Substitutions in a nanobody directed at a SiaC family protein

The target was a SiaC family regulatory phosphoprotein domain-containing protein from Cytophagales. Its site consisted mostly of beta strands, which presented a mixture of hydrophobic and charged side chains.

Target sequence: MKSLLIESTPYTPKVWLDTKTNIFEISGESYSDDTVAFFEPIMEWLQEFLTKNTQPIEFNFCMNYLNTGTSKRFVMIISILEDYYKSSKVWTEVNWFVHTDDADIMTIGEDFQEYFETIPINIKFIRE

Starting nanobody sequence: DVQLVESGGGLVNPGGSLRLSCAASGRDFENHSMGWFRQAPGKEREFVVAILSDGRYTDAVSLEGRFTISRDNAKNTVYLQINSLRPEDTAVYYCASNLRQGNFFSLGPNNVDYWGQGTLVTVSS

This is the structural model for those sequences.
């Protein structure tokens, strides 16, 4: 299955789902009012990919900003990953990267850790 | 192939500091992301810190900034500085590397290309 690359825009994040490495990334800023239209194709791609995948997955989030609609889409994406992890037993983990002093992004990551009981969600500082 | 050799482990008192070294052999050291993992007795290997090929570094939030990484490309060596040591930091510490290009590459336990053999750090109680 081919990798998925969506370049960032001023309102939408970069998406790089690299099937050569199984290191998946969503990064940047998400301001768009139409988060369903943006993320639905990504979730469809991910669900198809997971029907065929047998290799460990590392899913990385590094956001400078996200709106409430985007956080709801991230819950759905992580739910897809957690269901896959539980059913397939293929190692699947999420890394939530936080720039230092970004309390809002930190809080979102901690909320995800509390909400998802099974999939590993690792919160990591990114430092310059 | 890359070989990684850790050194600097030993017995330390709580509250102390320790510096571990990892000497790398092979080509393209500066293009590798380098990092440290640790494994306490009876536990899974866990991420500690990494320095990415682009110069940024990442560390586990749970370690409260007590662990820092640096690299010396001239010596093909990375260092782990461990401060404010606690008994729960007792573990075998492993150097790790990956040759990976990307925006937000992280050294996860299942995407490491090369592991060292480990060096034991024991923090006395």

All structures and binding outcomes here were computed rather than measured. Residues are numbered sequentially along each chain, not by an antibody scheme. Each mutant carried two substitutions in the parent sequence, meaning the best nanobody up to that point.

Y57E/D59H changed two residues in the binder's CDR2 loop. Tyr57 and Asp59 made backbone hydrogen bonds to target Arg127 and Phe125, respectively, and Asp59 formed a salt bridge with that arginine. The mutant was predicted to bind far worse and had no reliable pose. Losing the salt bridge may have mattered, despite the new acid nearby.

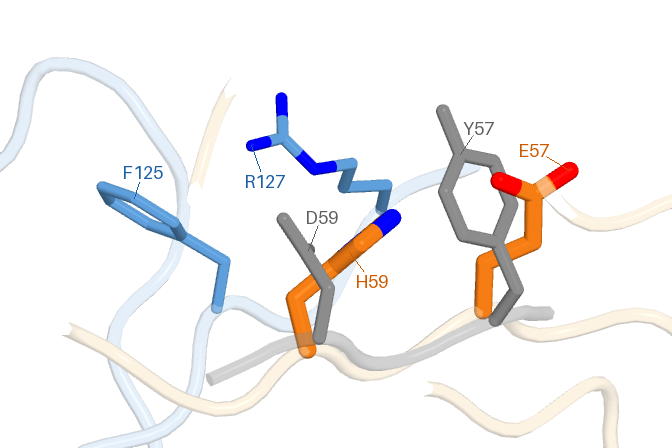
Y57E/D59H is overlaid on the parent pose near target Phe125 and Arg127, with old side chains gray, new ones orange and target residues blue. The close-ups each come from a single predicted structure, whose polar contacts are dashed; only those that persist from model to model count as bonds in the text.

T58F/S106L enlarged two residues that lay against target Phe97, with binder Thr58 also touching target Phe125 and Ile126. The mutant was expected to fall far behind the parent sequence, and no convincing complex emerged. There may have been too little room around that phenylalanine for two bulkier neighbours.

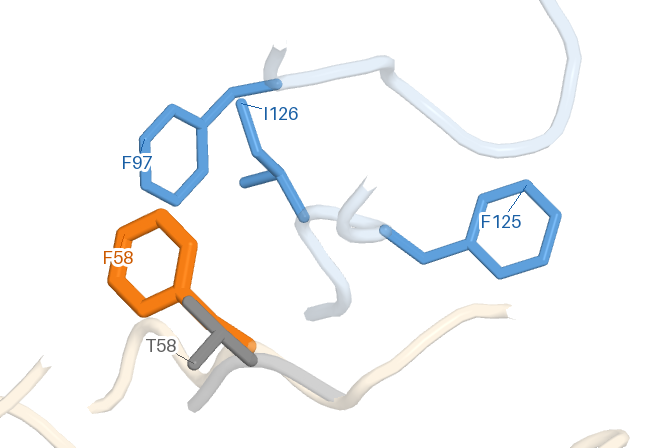
T58F is shown with target Phe97, Phe125 and Ile126.

F105Y/P109F altered the binder's CDR3, where Phe105 had no stable contact and Pro109 grazed target Glu93. The prediction was a loss in affinity. Binder Tyr105 reached target Cys62, Phe97 and Ile126, while binder Asn103 left target Lys14. These contacts did not readily explain the loss.

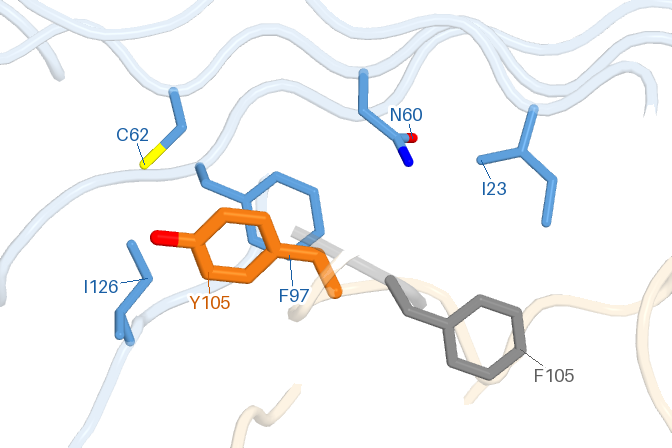
F105Y is shown with target Cys62, Phe97 and Ile126.

D59Y/G108K replaced the acid paired with target Arg127 and a glycine that brushed target Glu58. Predicted binding was much poorer, with no dependable pose. Tyrosine could not preserve the salt bridge, a plausible cause, although the lysine may also have contributed.

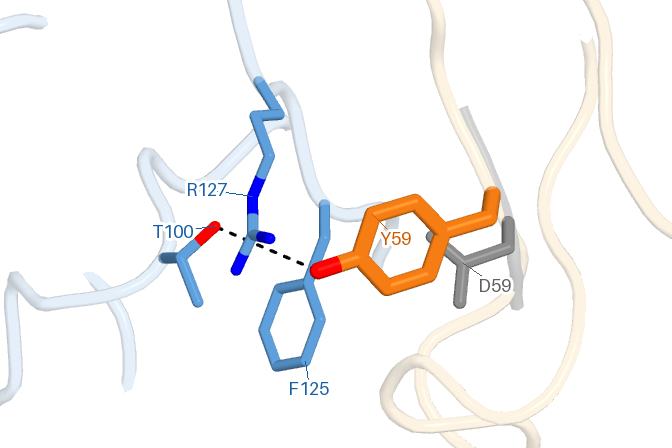
D59Y is shown with target Phe125 and Arg127.

R100Q/G108L removed an arginine resting on target Thr21 and put leucine in place of that same glycine. The mutant was expected to trail the parent sequence. Binder Leu108 met target Glu58 and Trp91, but binder Gln100 found no steady partner, and binder Thr58, Asp59 and Val61 each lost a packing contact. Local gains may have come at the expense of the fit around CDR2.

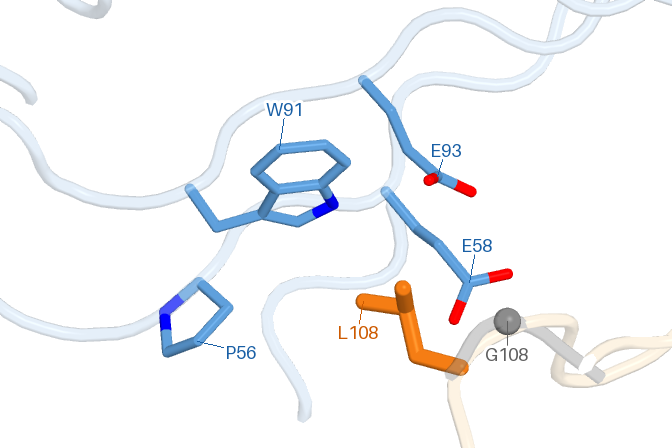
G108L is shown with target Glu58 and Trp91.

T58P/N111Y changed the threonine beside target Phe97 and an asparagine that touched target Ile23 and hydrogen-bonded to target Glu58. Computed affinity fell steeply, and the pose was uncertain. Proline could have distorted the CDR2 backbone, or tyrosine could have crowded the CDR3 contact.

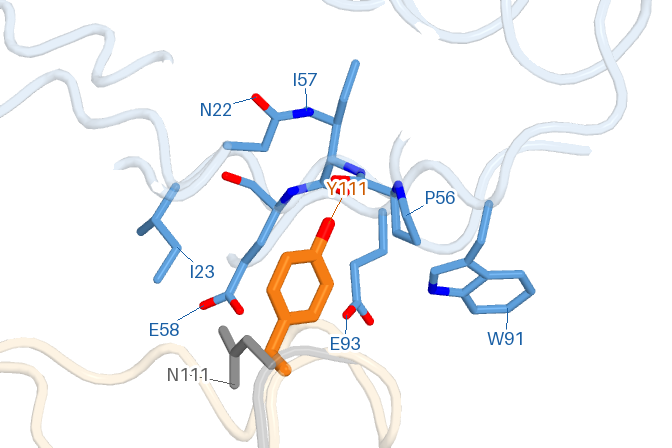
N111Y is overlaid on the parent pose near target Ile23 and Glu58.

G108L/P109Q replaced a glycine and proline in light contact with target Glu58 and Glu93. The mutant was predicted to be a weaker binder. The leucine lay against target Glu58, the glutamine made no lasting contact, and binder Asn103 lost target Lys14. The original pair may have served mainly to shape the loop.

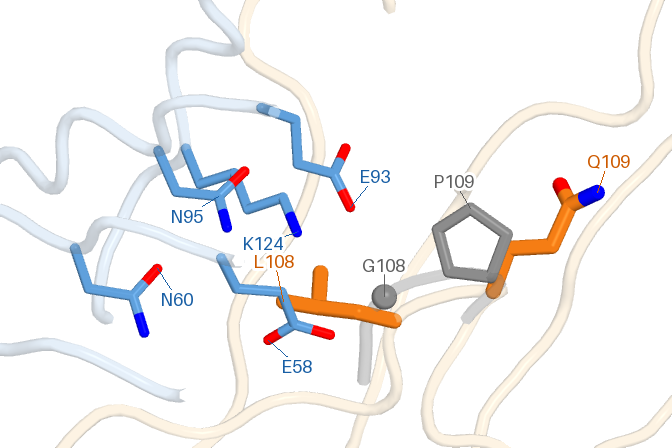
G108L/P109Q is shown with target Glu58 and Glu93.

Y57M/F104Y exchanged two binder aromatics: Tyr57, against target Arg127, and Phe104, against target Glu25 and Ile126. The mutant was expected to come out ahead and became the parent sequence. Binder Met57 kept the backbone bond to target Arg127, which evidently needed no ring. Binder Tyr104 made only glancing contacts, while binder Ser106 gained a hydrogen bond to target Asn95. CDR3 may have settled more favorably, but neither substitution could be credited alone.

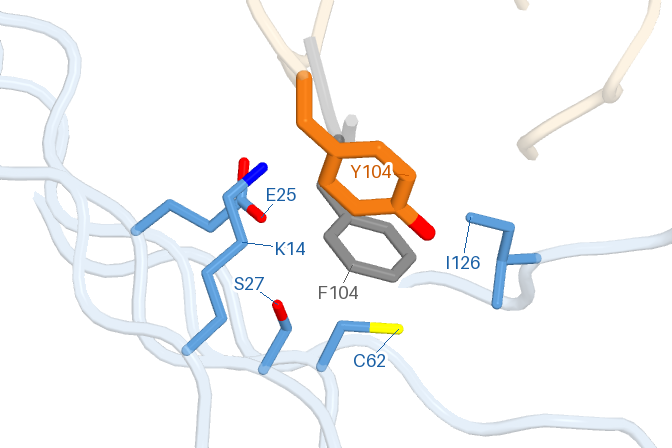
F104Y is shown with target Glu25, Cys62 and Ile126.

L107S/G108L changed a leucine that skimmed target Glu58 and Lys124, and the glycine whose backbone now bonded to that glutamate. Modelled affinity decreased. Binder Ser107 hydrogen-bonded to target Glu58, Glu93, Asn95 and Lys124, and the new leucine added packing, but binder Ser106 lost target Asn95 and Phe97. Polar groups must shed water to pair, so the new bonds may not have repaid those losses.

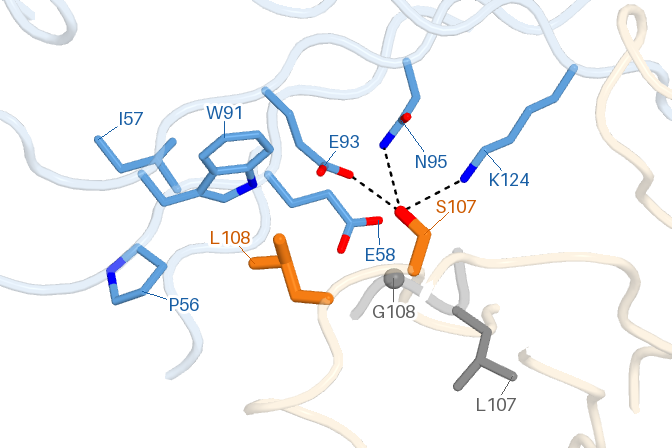
L107S/G108L is shown with target Glu58, Glu93, Asn95 and Lys124.

D59N/G108L neutralized the partner of target Arg127 and enlarged the glycine beside target Glu58. Binding was predicted to be far weaker, with no settled pose. Other G108L mutants had retained a pose, which suggested that the missing charge was the greater problem.

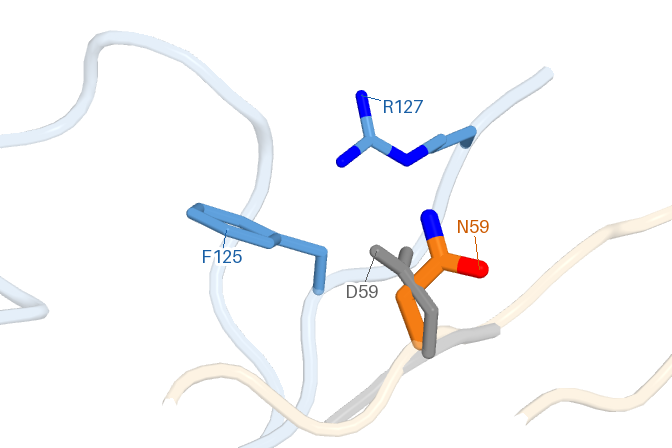
D59N is overlaid on the parent pose near target Phe125 and Arg127.

R56K/G108Y replaced an arginine lying on target Ile126 and Glu128, along with the glycine bonded to target Glu58. The mutant was expected to rank far below the parent sequence and could not be placed reliably. Because lysine preserved the charge, lost arginine packing or the bulk of tyrosine seemed likelier causes.

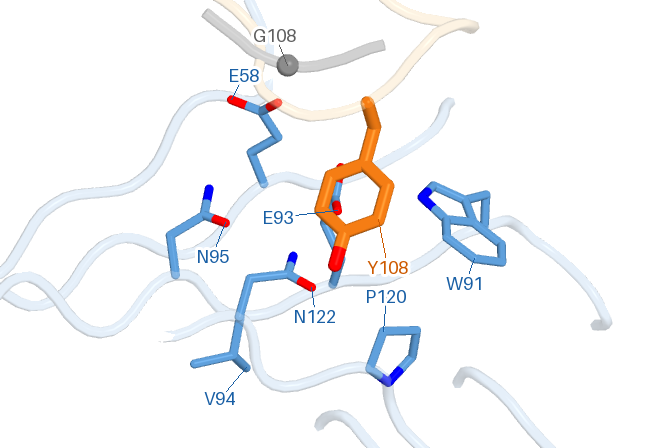
G108Y is overlaid on the parent pose near target Glu58, Trp91 and Glu93.

T58D/F105Y altered the threonine against target Phe97 and Ile126 and a phenylalanine now touching target Ile23. A large loss in affinity was predicted, without a credible pose. F105Y had earlier been compatible with a defined complex, so suspicion fell on placing a charge against hydrophobic side chains.

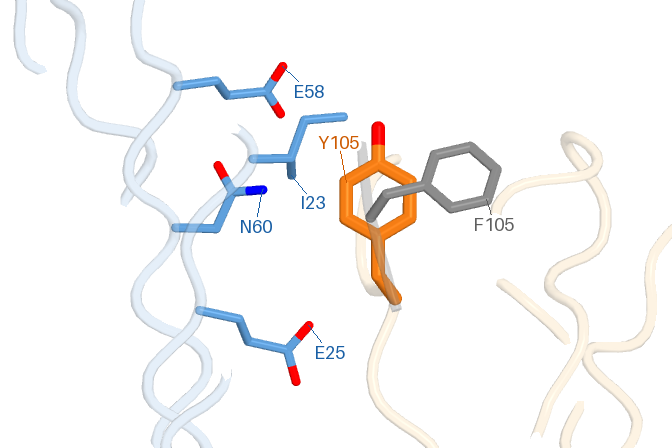
F105Y is shown with target Ile23, Glu25 and Asn60.

T58S/N110D trimmed a methyl group from the same threonine and made an acid of the asparagine resting on target Pro56. The mutant was a much poorer binder in the prediction, and its placement was unresolved. Reduced hydrophobic packing or repulsion from target Glu58 could have been responsible.

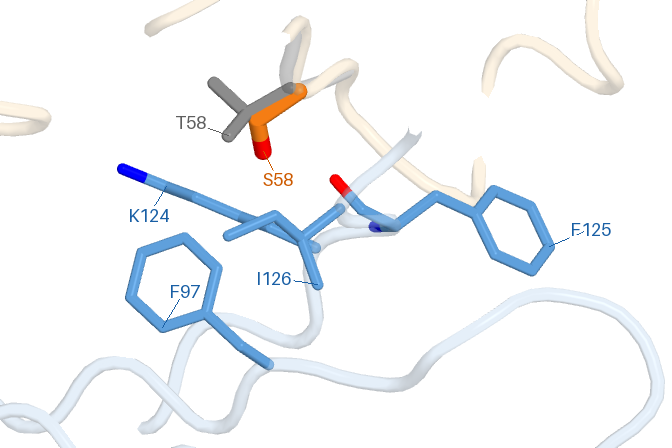
T58S is overlaid on the parent pose near target Phe97 and Ile126.

T58N/P109Q put amides in place of that threonine and the proline near target Glu93. The mutant was expected to lag far behind the parent sequence, and no clear pose formed. An earlier P109Q mutant had kept its pose, hinting that asparagine was a poor match for target Phe97 and Ile126.

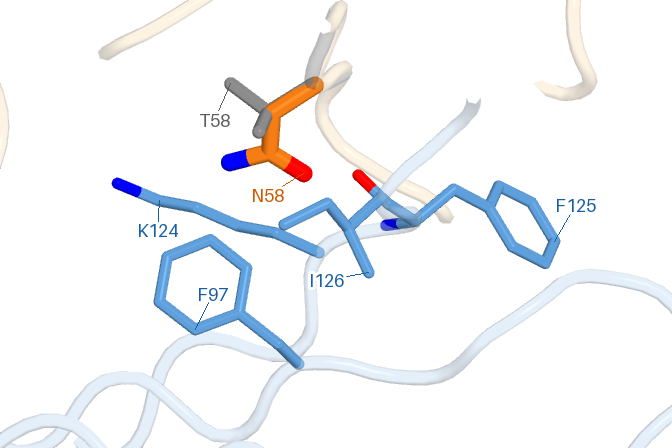
T58N is overlaid on the parent pose near target Phe97 and Ile126.

D59N/S106N changed the acid bridging to target Arg127 and the serine that contacted target Glu58, Asn95 and Phe97. Computed affinity dropped sharply, leaving no trustworthy complex. This again fitted a need for the salt bridge, although crowding at binder position 106 remained possible.

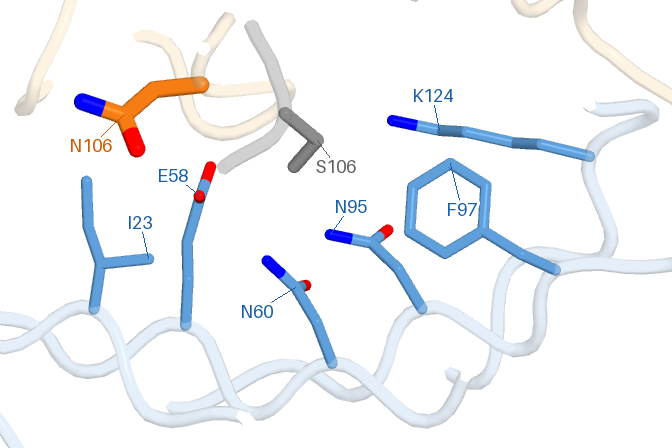
S106N is overlaid on the parent pose near target Glu58, Asn95 and Phe97.

R100Y/N110S replaced CDR3 residues that leaned on target Ile23 and Pro56, respectively. The mutant was predicted to bind far less well. With no reliable pose the cause was unclear, though either original residue might have helped position the loop.

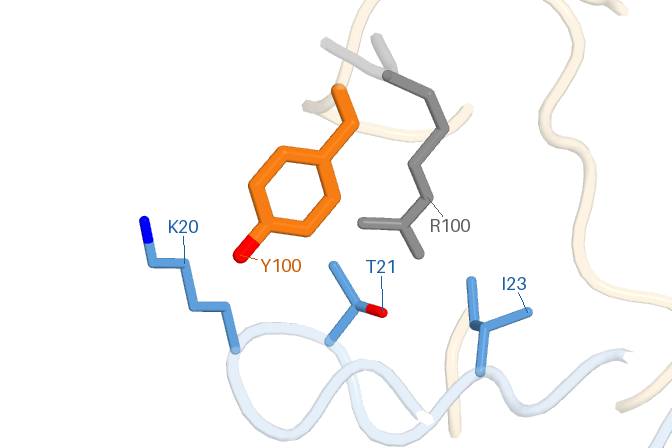
R100Y is overlaid on the parent pose near target Thr21 and Ile23.

F105K/P109G removed the ring against target Ile23 and the proline grazing target Glu93. The mutant was expected to fall far short of the parent sequence. The lysine only brushed target Glu25, binder Arg56 lost target Glu128, and binder Ser106 lost its bond to target Asn95. Less hydrophobic contact and a more flexible loop were both plausible reasons.

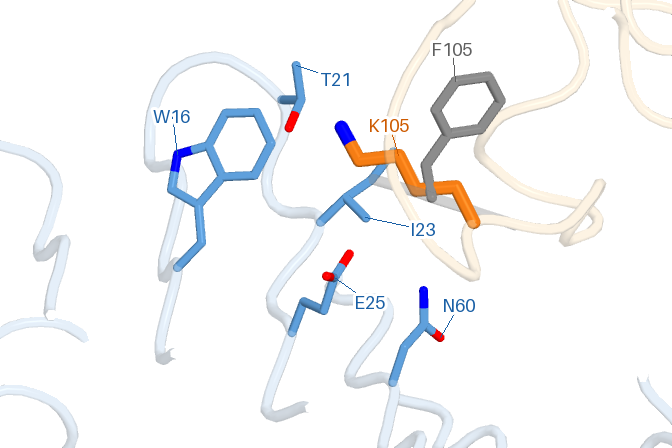
F105K is shown with target Ile23 and Glu25.

S33D/N103S changed a CDR1 serine with no stable target contact and a CDR3 asparagine against target Trp16. The prediction was a gain in affinity, and both substitutions were kept. Binder Asp33 still had no steady partner, but new hydrogen bonds joined binder Ser103 to target Lys14, binder Tyr104 to target Thr21, and the backbone of binder Phe105 to target Glu25. Binder Ser106 gave up its hydrogen bonds, and binder Asn110 its packing on target Pro56. The smaller residue at position 103 may have let CDR3 reseat, although an indirect effect of S33D could not be excluded.

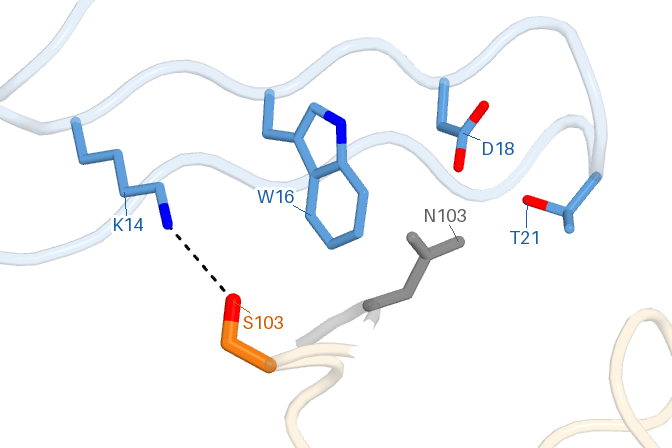
N103S is shown with target Lys14, Trp16, Asp18 and Thr21.

The best design overall carried S33D/Y57M/N103S/F104Y. It was predicted to bind far better than the starting nanobody, and its interface was modelled with confidence.

Final sequence: DVQLVESGGGLVNPGGSLRLSCAASGRDFENHDMGWFRQAPGKEREFVVAILSDGRMTDAVSLEGRFTISRDNAKNTVYLQINSLRPEDTAVYYCASNLRQGSYFSLGPNNVDYWGQGTLVTVSS

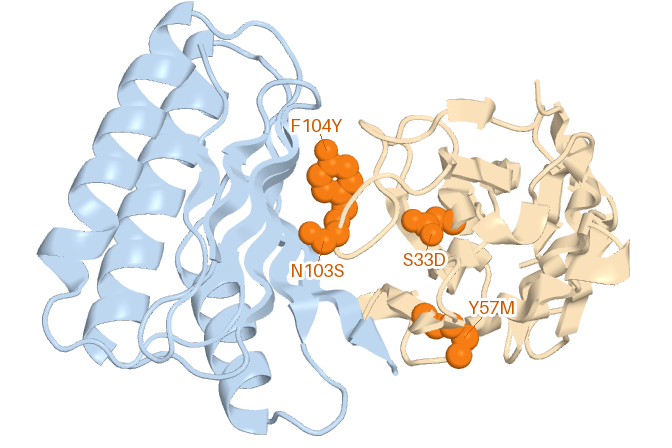
The final complex is shown with the target pale blue, the binder pale orange and the substituted side chains as orange spheres.

Taken together, the predictions favored a binder that paired its backbone with target Ile123, Phe125 and Arg127, through binder Val61, Asp59 and Met57. Within that binder segment they favored aspartate at 59 for the salt bridge and threonine at 58 against target Phe97 and Ile126. Every mutant that changed either fared far worse, though always with a second substitution present.

In the binder's CDR3, the favored arrangement had a small polar residue at 103 for target Lys14, tyrosine at 104 bonding to target Asp18 and Thr21, phenylalanine at 105 across target Cys62 and Phe97, and a compact serine at 106. The predictions also favored retaining binder Arg100, Gly108, Pro109, Asn110 and Asn111. They argued against removing the charge at 59, adding bulk at 108 or replacing the proline at 109, even when a mutant offered new contacts.